# Mutations in a minibinder against MhqR

The target was the HTH-type transcriptional regulator MhqR from Actinomycetes.

Target sequence: MAEAVREASGTGDLGRSLGTVLRAYQQSVRGHVDDLPGGPRGFQVLSIAAGGACHNQATIAQLLGLDRTVMTYLVDDLEKRALVERRPDPADRRSRQVLLTTAGRRLLDDVSARISAVEEQLLAPLDEAERPLFREMVARIAQARPVDAVDSCDGPDVTC

Starting binder sequence: SQEEKDKRPVSKKTAKKFLKFLKKLYEAELSEKESAKIFKAFLKKNGLTKKQAIRILKERDKKGDKEFKEIKKMAMLLLAKNPEDDDDFFSVR

Backbone model:
């Protein structure tokens, strides 16, 4: 009885709901990032490098699931557009640090603000009190994944 | 799974077809947006994953062909721009 009622009410499968929300998010964001220098991946590189925890090019590629060669071409393109600078990484001679220029920081901030507006529109079906709870719950689930541990560059106090 | 598809070897015929396609795409001098759309459609039509495409490019580059360097640059940037386009991973039930 209860299961049939839930199905009739359309509460649905969690996996289907998450997929629908993710696709809606991606579709709404695409118009703001597809035409950026370096596309959506270029924006992700700027975001990670700006976070301050890691500037190492090889580590950023690993976090994004990008081939090292593909990452090199992407960073070359961003550097030619004056959005980033590379310099030797004293902790890793085989790799470079990727640092934002003033123009790169400005681009990141502008696009981040537009994406924030998209997120507010996506969450509009929720009551105002529900929105921060939803964000917190999703973030907590995401932070429990092993991939998030890689972001720390081998643990606390380790320079990336 | 996607990892199983990525590990499958690519026939020499398919690799040659991909490389000829890239040369034609490069010579067409299309916009980045148009090039990306056509590139993505080619990979889908031919069953090529992005990782397989990267392997073909790296193997071809071993010949030291200076003319291929610009074609490779174009292709690598196209691969970088849309790595998250495949929604198949979000329909896992």
């Amino acid at each position: 009885m209860a299961e049939a009622v839930r199905e009739a009410s359309g509460t649905g499968d969690l996996g289907r709901s998450l997929g629908t929300v993710l696709r809606a998010y991606q579709q709404s964001v695409r118009g703001h990032v597809d035409d950026l220098p370096g596309g959506p991946r270029g924006f992700q590189v700027l975001s990670i490098a700006a976070g301050g925890a890691c500037h190492n090019q090889a580590t950023i590629a690993q976090l994004l699931g990008l081939d090292r060669t593909v990452m090199t071409y992407l960073v070359d393109d961003l550097e030619k557009r004056a959005l980033v600078e590379r310099r030797p990484d004293p902790a890793d001679r085989r790799s470079r640090q990727v640092l934002l220029t003033t123009a790169g920081r400005r681009l990141l901030d502008d696009v981040s603000a537009r994406i924030s507006a998209v997120e507010e529109q996506l969450l509009a079906p929720l009551d105002e009190a529900e929105r921060p709870l939803f964000r917190e719950m999703v973030a907590r689930i995401a932070q429990a994944r092993p991939v998030d541990a890689v972001d720390s560059c081998d643990g606390p106090d380790v320079t990336c | 799974s996607q990892e199983e598809k990525d590990k499958r070897p690519v026939s020499k015929k398919t690799a040659k077809k991909f490389l000829k396609f890239l040369k034609k795409l490069y010579e067409a001098e299309l916009s980045e947006k148009e090039s990306a759309k056509i590139f993505k459609a080619f990979l889908k039509k031919n069953g090529l994953t992005k990782k397989q495409a990267i392997r073909i490019l790296k193997e071809r580059d071993k010949k030291g062909d200076k003319e291929f360097k610009e074609i490779k640059k174009m292709a690598m940037l196209l691969l970088a721009k849309n790595p998250e386009d495949d929604d198949d991973f979000f329909s896992v039930r």

Nothing was assayed; every structure and every effect on binding was a model's prediction.

## K81Y/N82P

Both mutations lay in the binder loop after helix 5, where K81 rested against target G38 and N82 had no lasting contact. The predicted result of K81Y/N82P was a large improvement, and the mutant became the current lead.

Y81 covered target G38 and G39, and P82 met target P40 and R41. The binder shifted: its E32 left target R81 for the backbone of G38, and its K33 formed a salt bridge with target D34. An aromatic ring may suit the exposed backbone of glycines, and proline may stiffen the loop, but neither mutation could be credited alone.

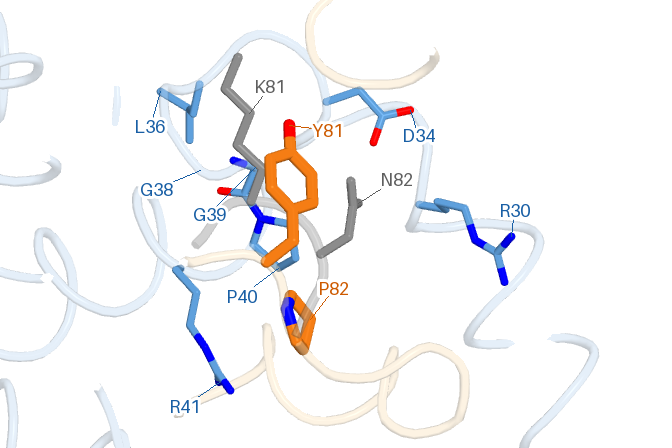
K81Y/N82P near target G38, G39, P40 and R41, with old side chains gray, new ones orange and target residues blue. Only one of the repeated predictions is pictured each time, with dashes for its possible hydrogen bonds; the text goes by what most predictions agree on, which may be fewer bonds.

## K73Q/P82E

Binder K73, in helix 5, lay against target Y73, while binder P82 touched target P40 and R41. The K73Q/P82E variant was predicted to bind far worse and was dropped.

Q73 kept the tyrosine contact, but E82 only grazed target R41. Losing the proline's fit seemed the likelier cause, although the mutations were not separated.

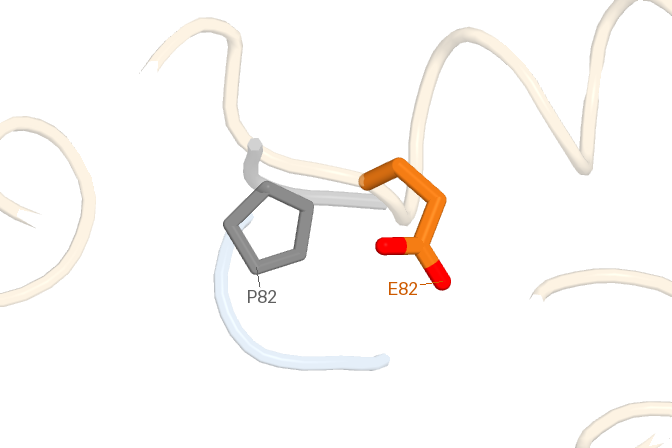
P82E, with the old binder overlaid on the new pose and no target residue near enough to draw.

## R93S

The binder's last residue, R93, made a hydrogen bond to target S116 and a salt bridge with E119. Swapping in serine gave a weaker binder in the prediction, so the current lead stayed.

S93 found no stable partner. Lost anchoring of the tail was a possible reason, though one substitution could not establish it.

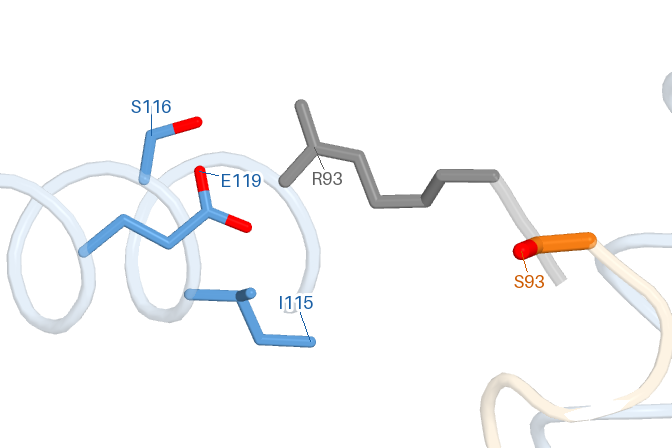
R93S beside target I115, S116 and E119.

## R93H

The same binder arginine, paired with target S116 and E119, was changed to histidine. R93H probably left predicted binding about as tight, and it was not adopted.

H93 lost both interactions, just as serine had, so their loss alone could not explain the serine result. Binder Y81 traded its contact with target G38 for a hydrogen bond to the D34 backbone, but whether this compensated was unclear.

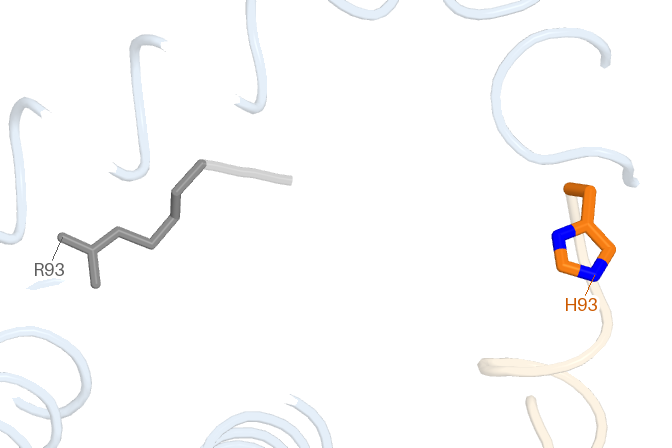
R93H, with the old binder superimposed on the new pose and no target residue within drawing range.

## M76R/F89G

Binder M76, in helix 5, nestled against target T69, V70 and Y73, while F89, in helix 6, brushed target Q44. In summary, M76R/F89G was a large predicted setback and was discarded.

The mutant could not be placed reliably on the target, leaving no contacts to interpret. Arginine may have brought charge into a largely nonpolar patch, and glycine may have loosened helix 6.

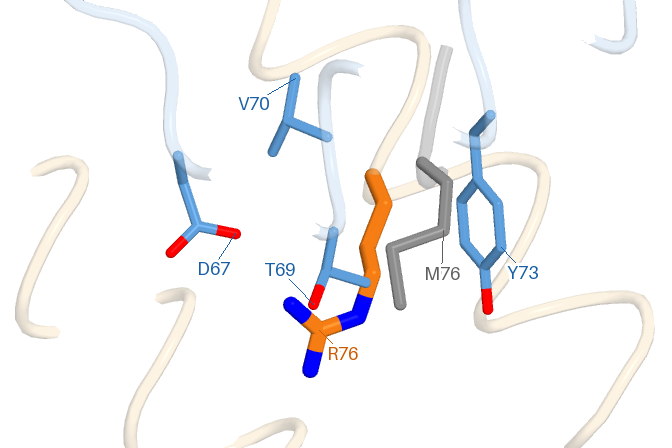
M76R near target D67, T69, V70 and Y73.

## A80S/P82Q

Binder A80, in helix 5, touched target R41 and hydrogen-bonded to it through its own backbone. Binder P82 lay against target P40 and R41. The A80S/P82Q variant was rejected, with much poorer computed binding.

S80 sat against target L74 instead, Q82 held nothing steadily, and binder K33 lost target D34. The pair probably undid the close fit around target R41, with each mutation's share unknown.

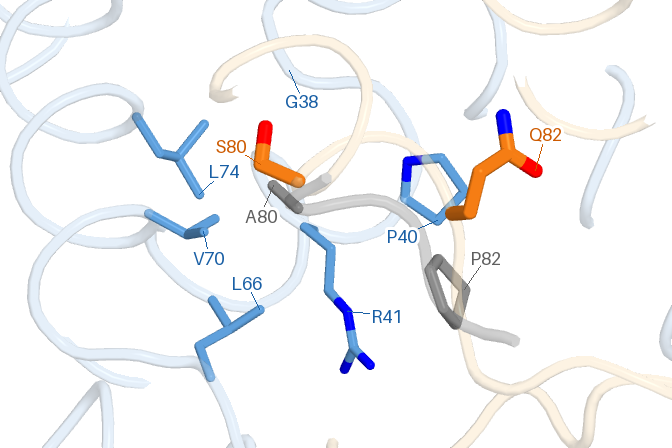
A80S/P82Q with target P40, R41 and L74.

## S91Y

Binder S91, in helix 6, scarcely reached target Q44. Swapping in tyrosine gave an about equally good binder in the model, and serine was retained.

Y91 lay against target V29, R30, V33 and F43. These added contacts brought no predicted gain, a reminder that a larger interface need not be a better one.

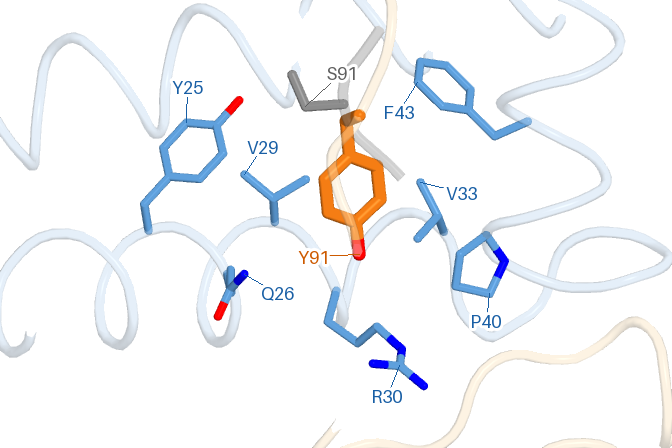
S91Y among target V29, R30, V33 and F43.

## L77K/D87Y

Binder L77, in helix 5, pressed against target L74 and D77, and D87, in helix 6, skimmed target Q26. L77K/D87Y probably left the binder holding far less tightly, according to the prediction, and was set aside.

K77 formed a salt bridge with target D77 but lost L74, while Y87 reached target L22. The charge pair may have been poor compensation for leucine's nonpolar packing, though D87Y could also have contributed.

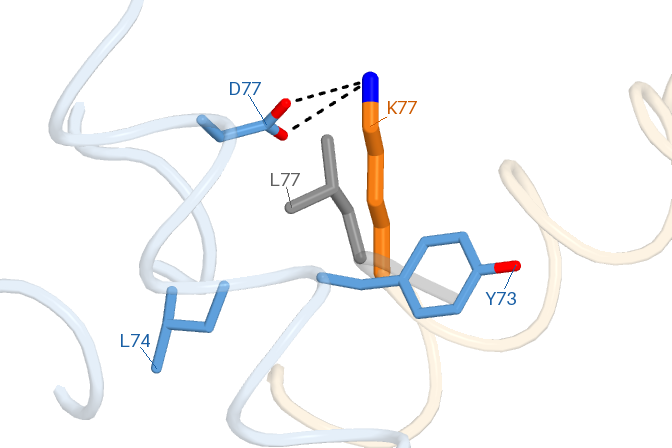
L77K facing target Y73, L74 and D77.

## E32S

Binder E32, in helix 3, hydrogen-bonded to the backbone of target G38. The computed verdict on E32S was a neutral change, and the current lead stood.

S32 made only glancing contact with target D34, while binder Y81 gained a hydrogen bond to that residue's backbone. The glutamate's bond therefore appeared dispensable or replaceable.

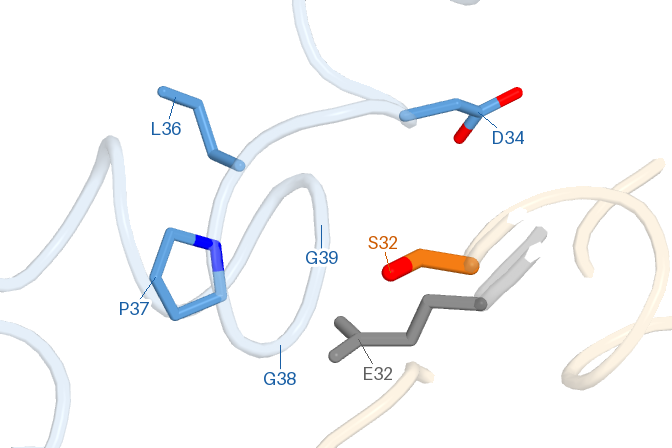
E32S near target D34, P37 and G38.

## R93Q

Glutamine replaced binder R93, the terminal partner of target S116 and E119. The R93Q variant was modelled as binding worse and was not kept.

Like serine and histidine, Q93 had no persistent target contact. Arginine thus ranked above two uncharged polar replacements, but the contacts did not explain why histidine was tolerated.

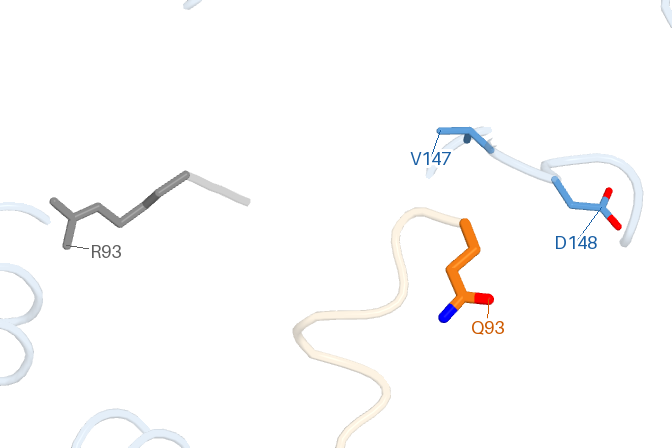
R93Q near target V147 and D148, with the old binder overlaid on the new pose.

## K72F/D87W

Binder K72, in helix 5, leaned on target Y73, and binder D87 hardly met target Q26. Swapping in both aromatics left predicted affinity about level, so neither was carried forward.

F72 touched target T69 and Y73, and W87 reached target L22. Tolerance of a large ring at position 87 hinted that L77K had been the costlier half of L77K/D87Y, although opposing effects could have cancelled here.

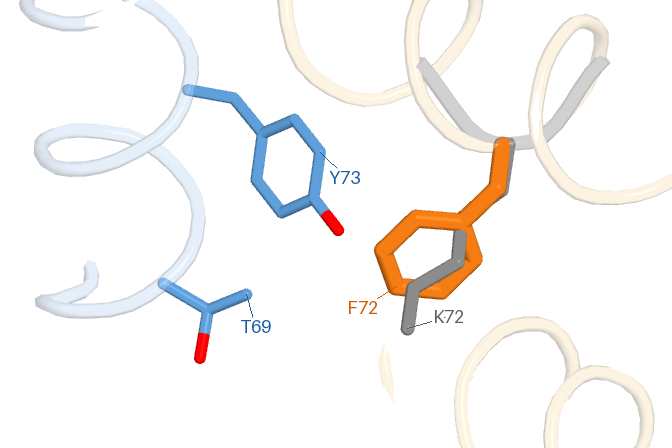
K72F beside target T69 and Y73.

## K33R/S91W

Binder K33, in helix 3, formed a salt bridge with target D34, while binder S91 lightly touched target Q44. K33R/S91W probably left modelled binding just as tight, and the current lead was unchanged.

R33 preserved the bridge and also met target R30, a like charge. W91 contacted target I48 and made a backbone hydrogen bond to Q44. Repulsion may have offset the added packing, or both changes may have mattered little.

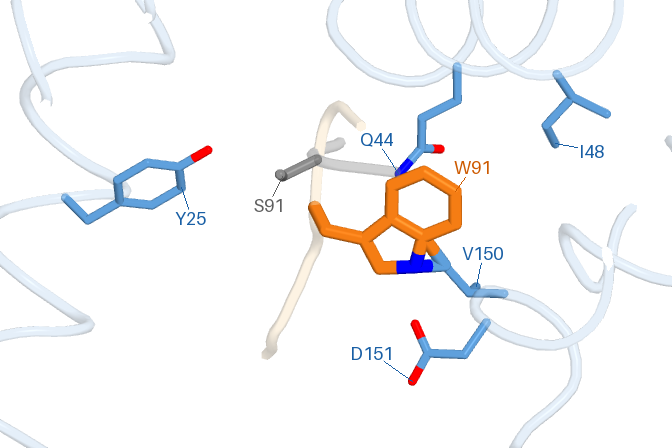
S91W with target Y25, Q44 and I48.

## L77F

Binder L77, seated against target L74 and D77, was now mutated alone. L77F amounted to a large predicted setback, and leucine stayed.

F77 turned to target G38 and G39, and binder Y81 lost its contact with both. The new ring apparently competed for the glycines. Both lysine and phenylalanine had given up target L74, suggesting that leucine's shape mattered as well as its nonpolar character.

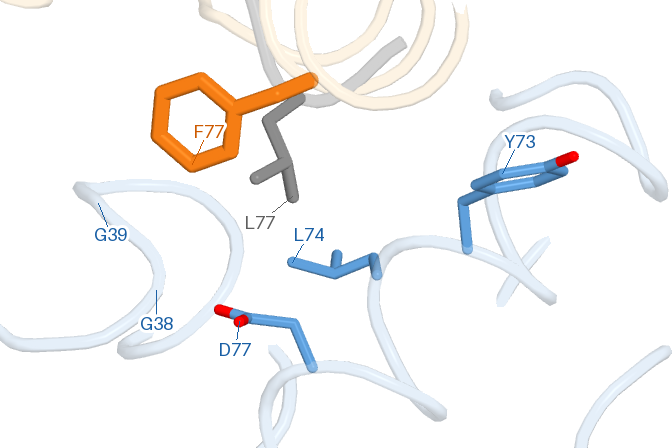
L77F with target G38, G39, L74 and D77.

## Y81W

Binder Y81 lay over G38 and G39 in a target loop. The Y81W variant was a keeper: it was predicted to bind better and became the current lead.

W81 retained both glycines and extended to target D34 and P40, with no contacts changed elsewhere. The broader indole ring probably covered this stretch more fully without disturbing its neighbors.

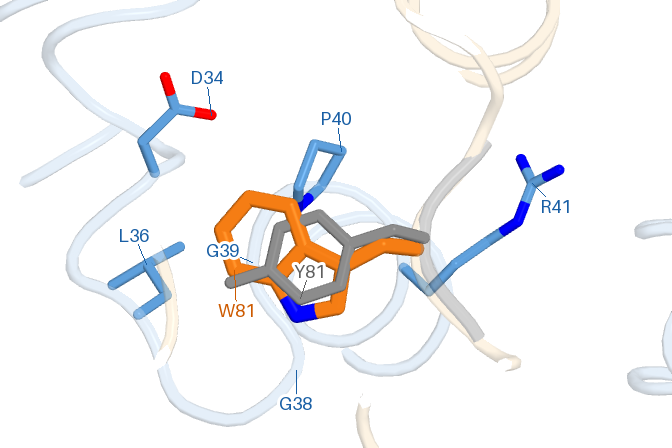
Y81W against target D34, G38, G39 and P40.

## P82D/F90Y

In the W81 lead, binder P82 touched target P40 and R41, while F90, in helix 6, had no regular partner. Swapping in P82D/F90Y produced a weaker predicted binder, which was dropped.

D82 formed a salt bridge with target R30, and Y90 met target Y25 and V29. However, the proline's contacts disappeared, as did the backbone hydrogen bond from binder A80 to target R41. This again suggested that proline positioned the loop, though the second mutation left room for doubt.

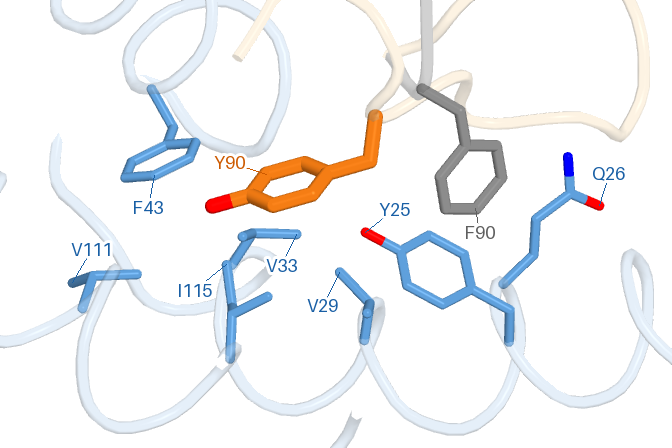
F90Y near target Y25, V29 and F43.

## W81F

Binder W81 spanned target D34, G38, G39 and P40. W81F probably left the binder attached far less tightly, as computed, so tryptophan was retained.

F81 reached only the glycines. Binder A80 also stopped packing against target R41, and binder E32 moved from target G38 to R81. An aromatic ring alone seemed insufficient: tryptophan had a reach that both phenylalanine and tyrosine lacked.

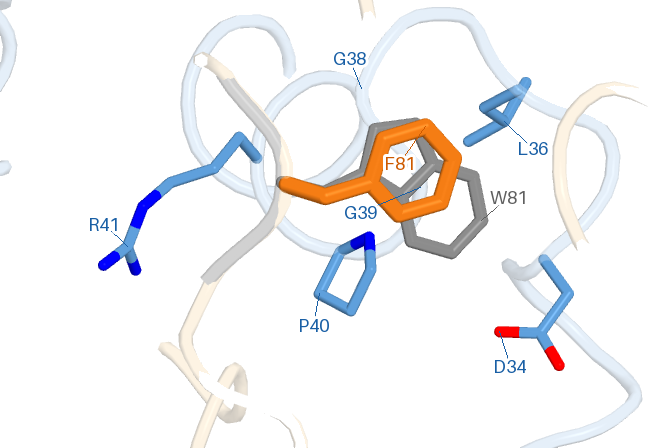
W81F beside target D34, G38, G39 and P40.

## The final design and what MhqR wanted

The best design overall carried K81W/N82P and ranked far above the start, with a confidently predicted interface.

Final binder sequence: SQEEKDKRPVSKKTAKKFLKFLKKLYEAELSEKESAKIFKAFLKKNGLTKKQAIRILKERDKKGDKEFKEIKKMAMLLLAWPPEDDDDFFSVR

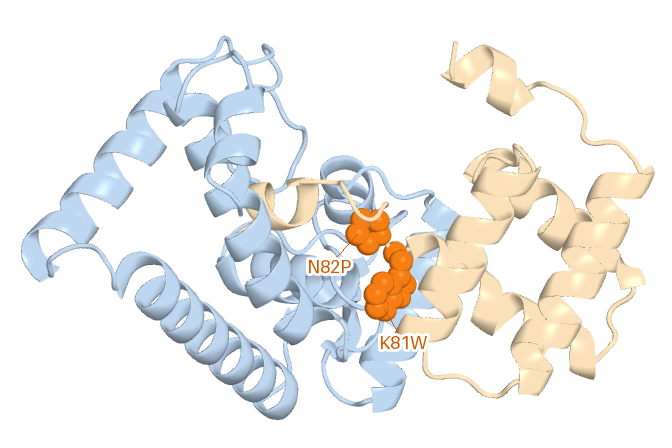
The whole final complex, with the target pale blue, the binder pale orange and side chains that differ from the start as orange spheres.

The predictions favored a close fit to the target's G38–R41 stretch. Binder position 81 did best with tryptophan's broad ring. Beside it, the favored residues were a small alanine at 80, its backbone bonded to target R41, and a rigid proline at 82, although these were only ever changed in double mutants.

On binder helix 5, the predictions favored leucine at 77 against target L74 and, less certainly, nonpolar methionine at 76 against target T69 and Y73. In the final model, binder I54 and L79 also lay against target V70, binder F89 against target V29, V33 and F43, and binder K33 paired with target D34. Arginine at binder position 93 reached target S116 and E119, though histidine ranked about as well.

The changes to avoid in the binder, on these predictions, were a smaller ring at 81, phenylalanine at 77, and serine or glutamine at 93. Double mutants also cautioned against positive charge at 76 or 77, polar replacements at 80 or 82, and glycine at 89. Mutants with extra aromatics at 72, 87 or 91 added contacts without improving predicted binding, and new salt bridges did not rescue those that had lost the central packing.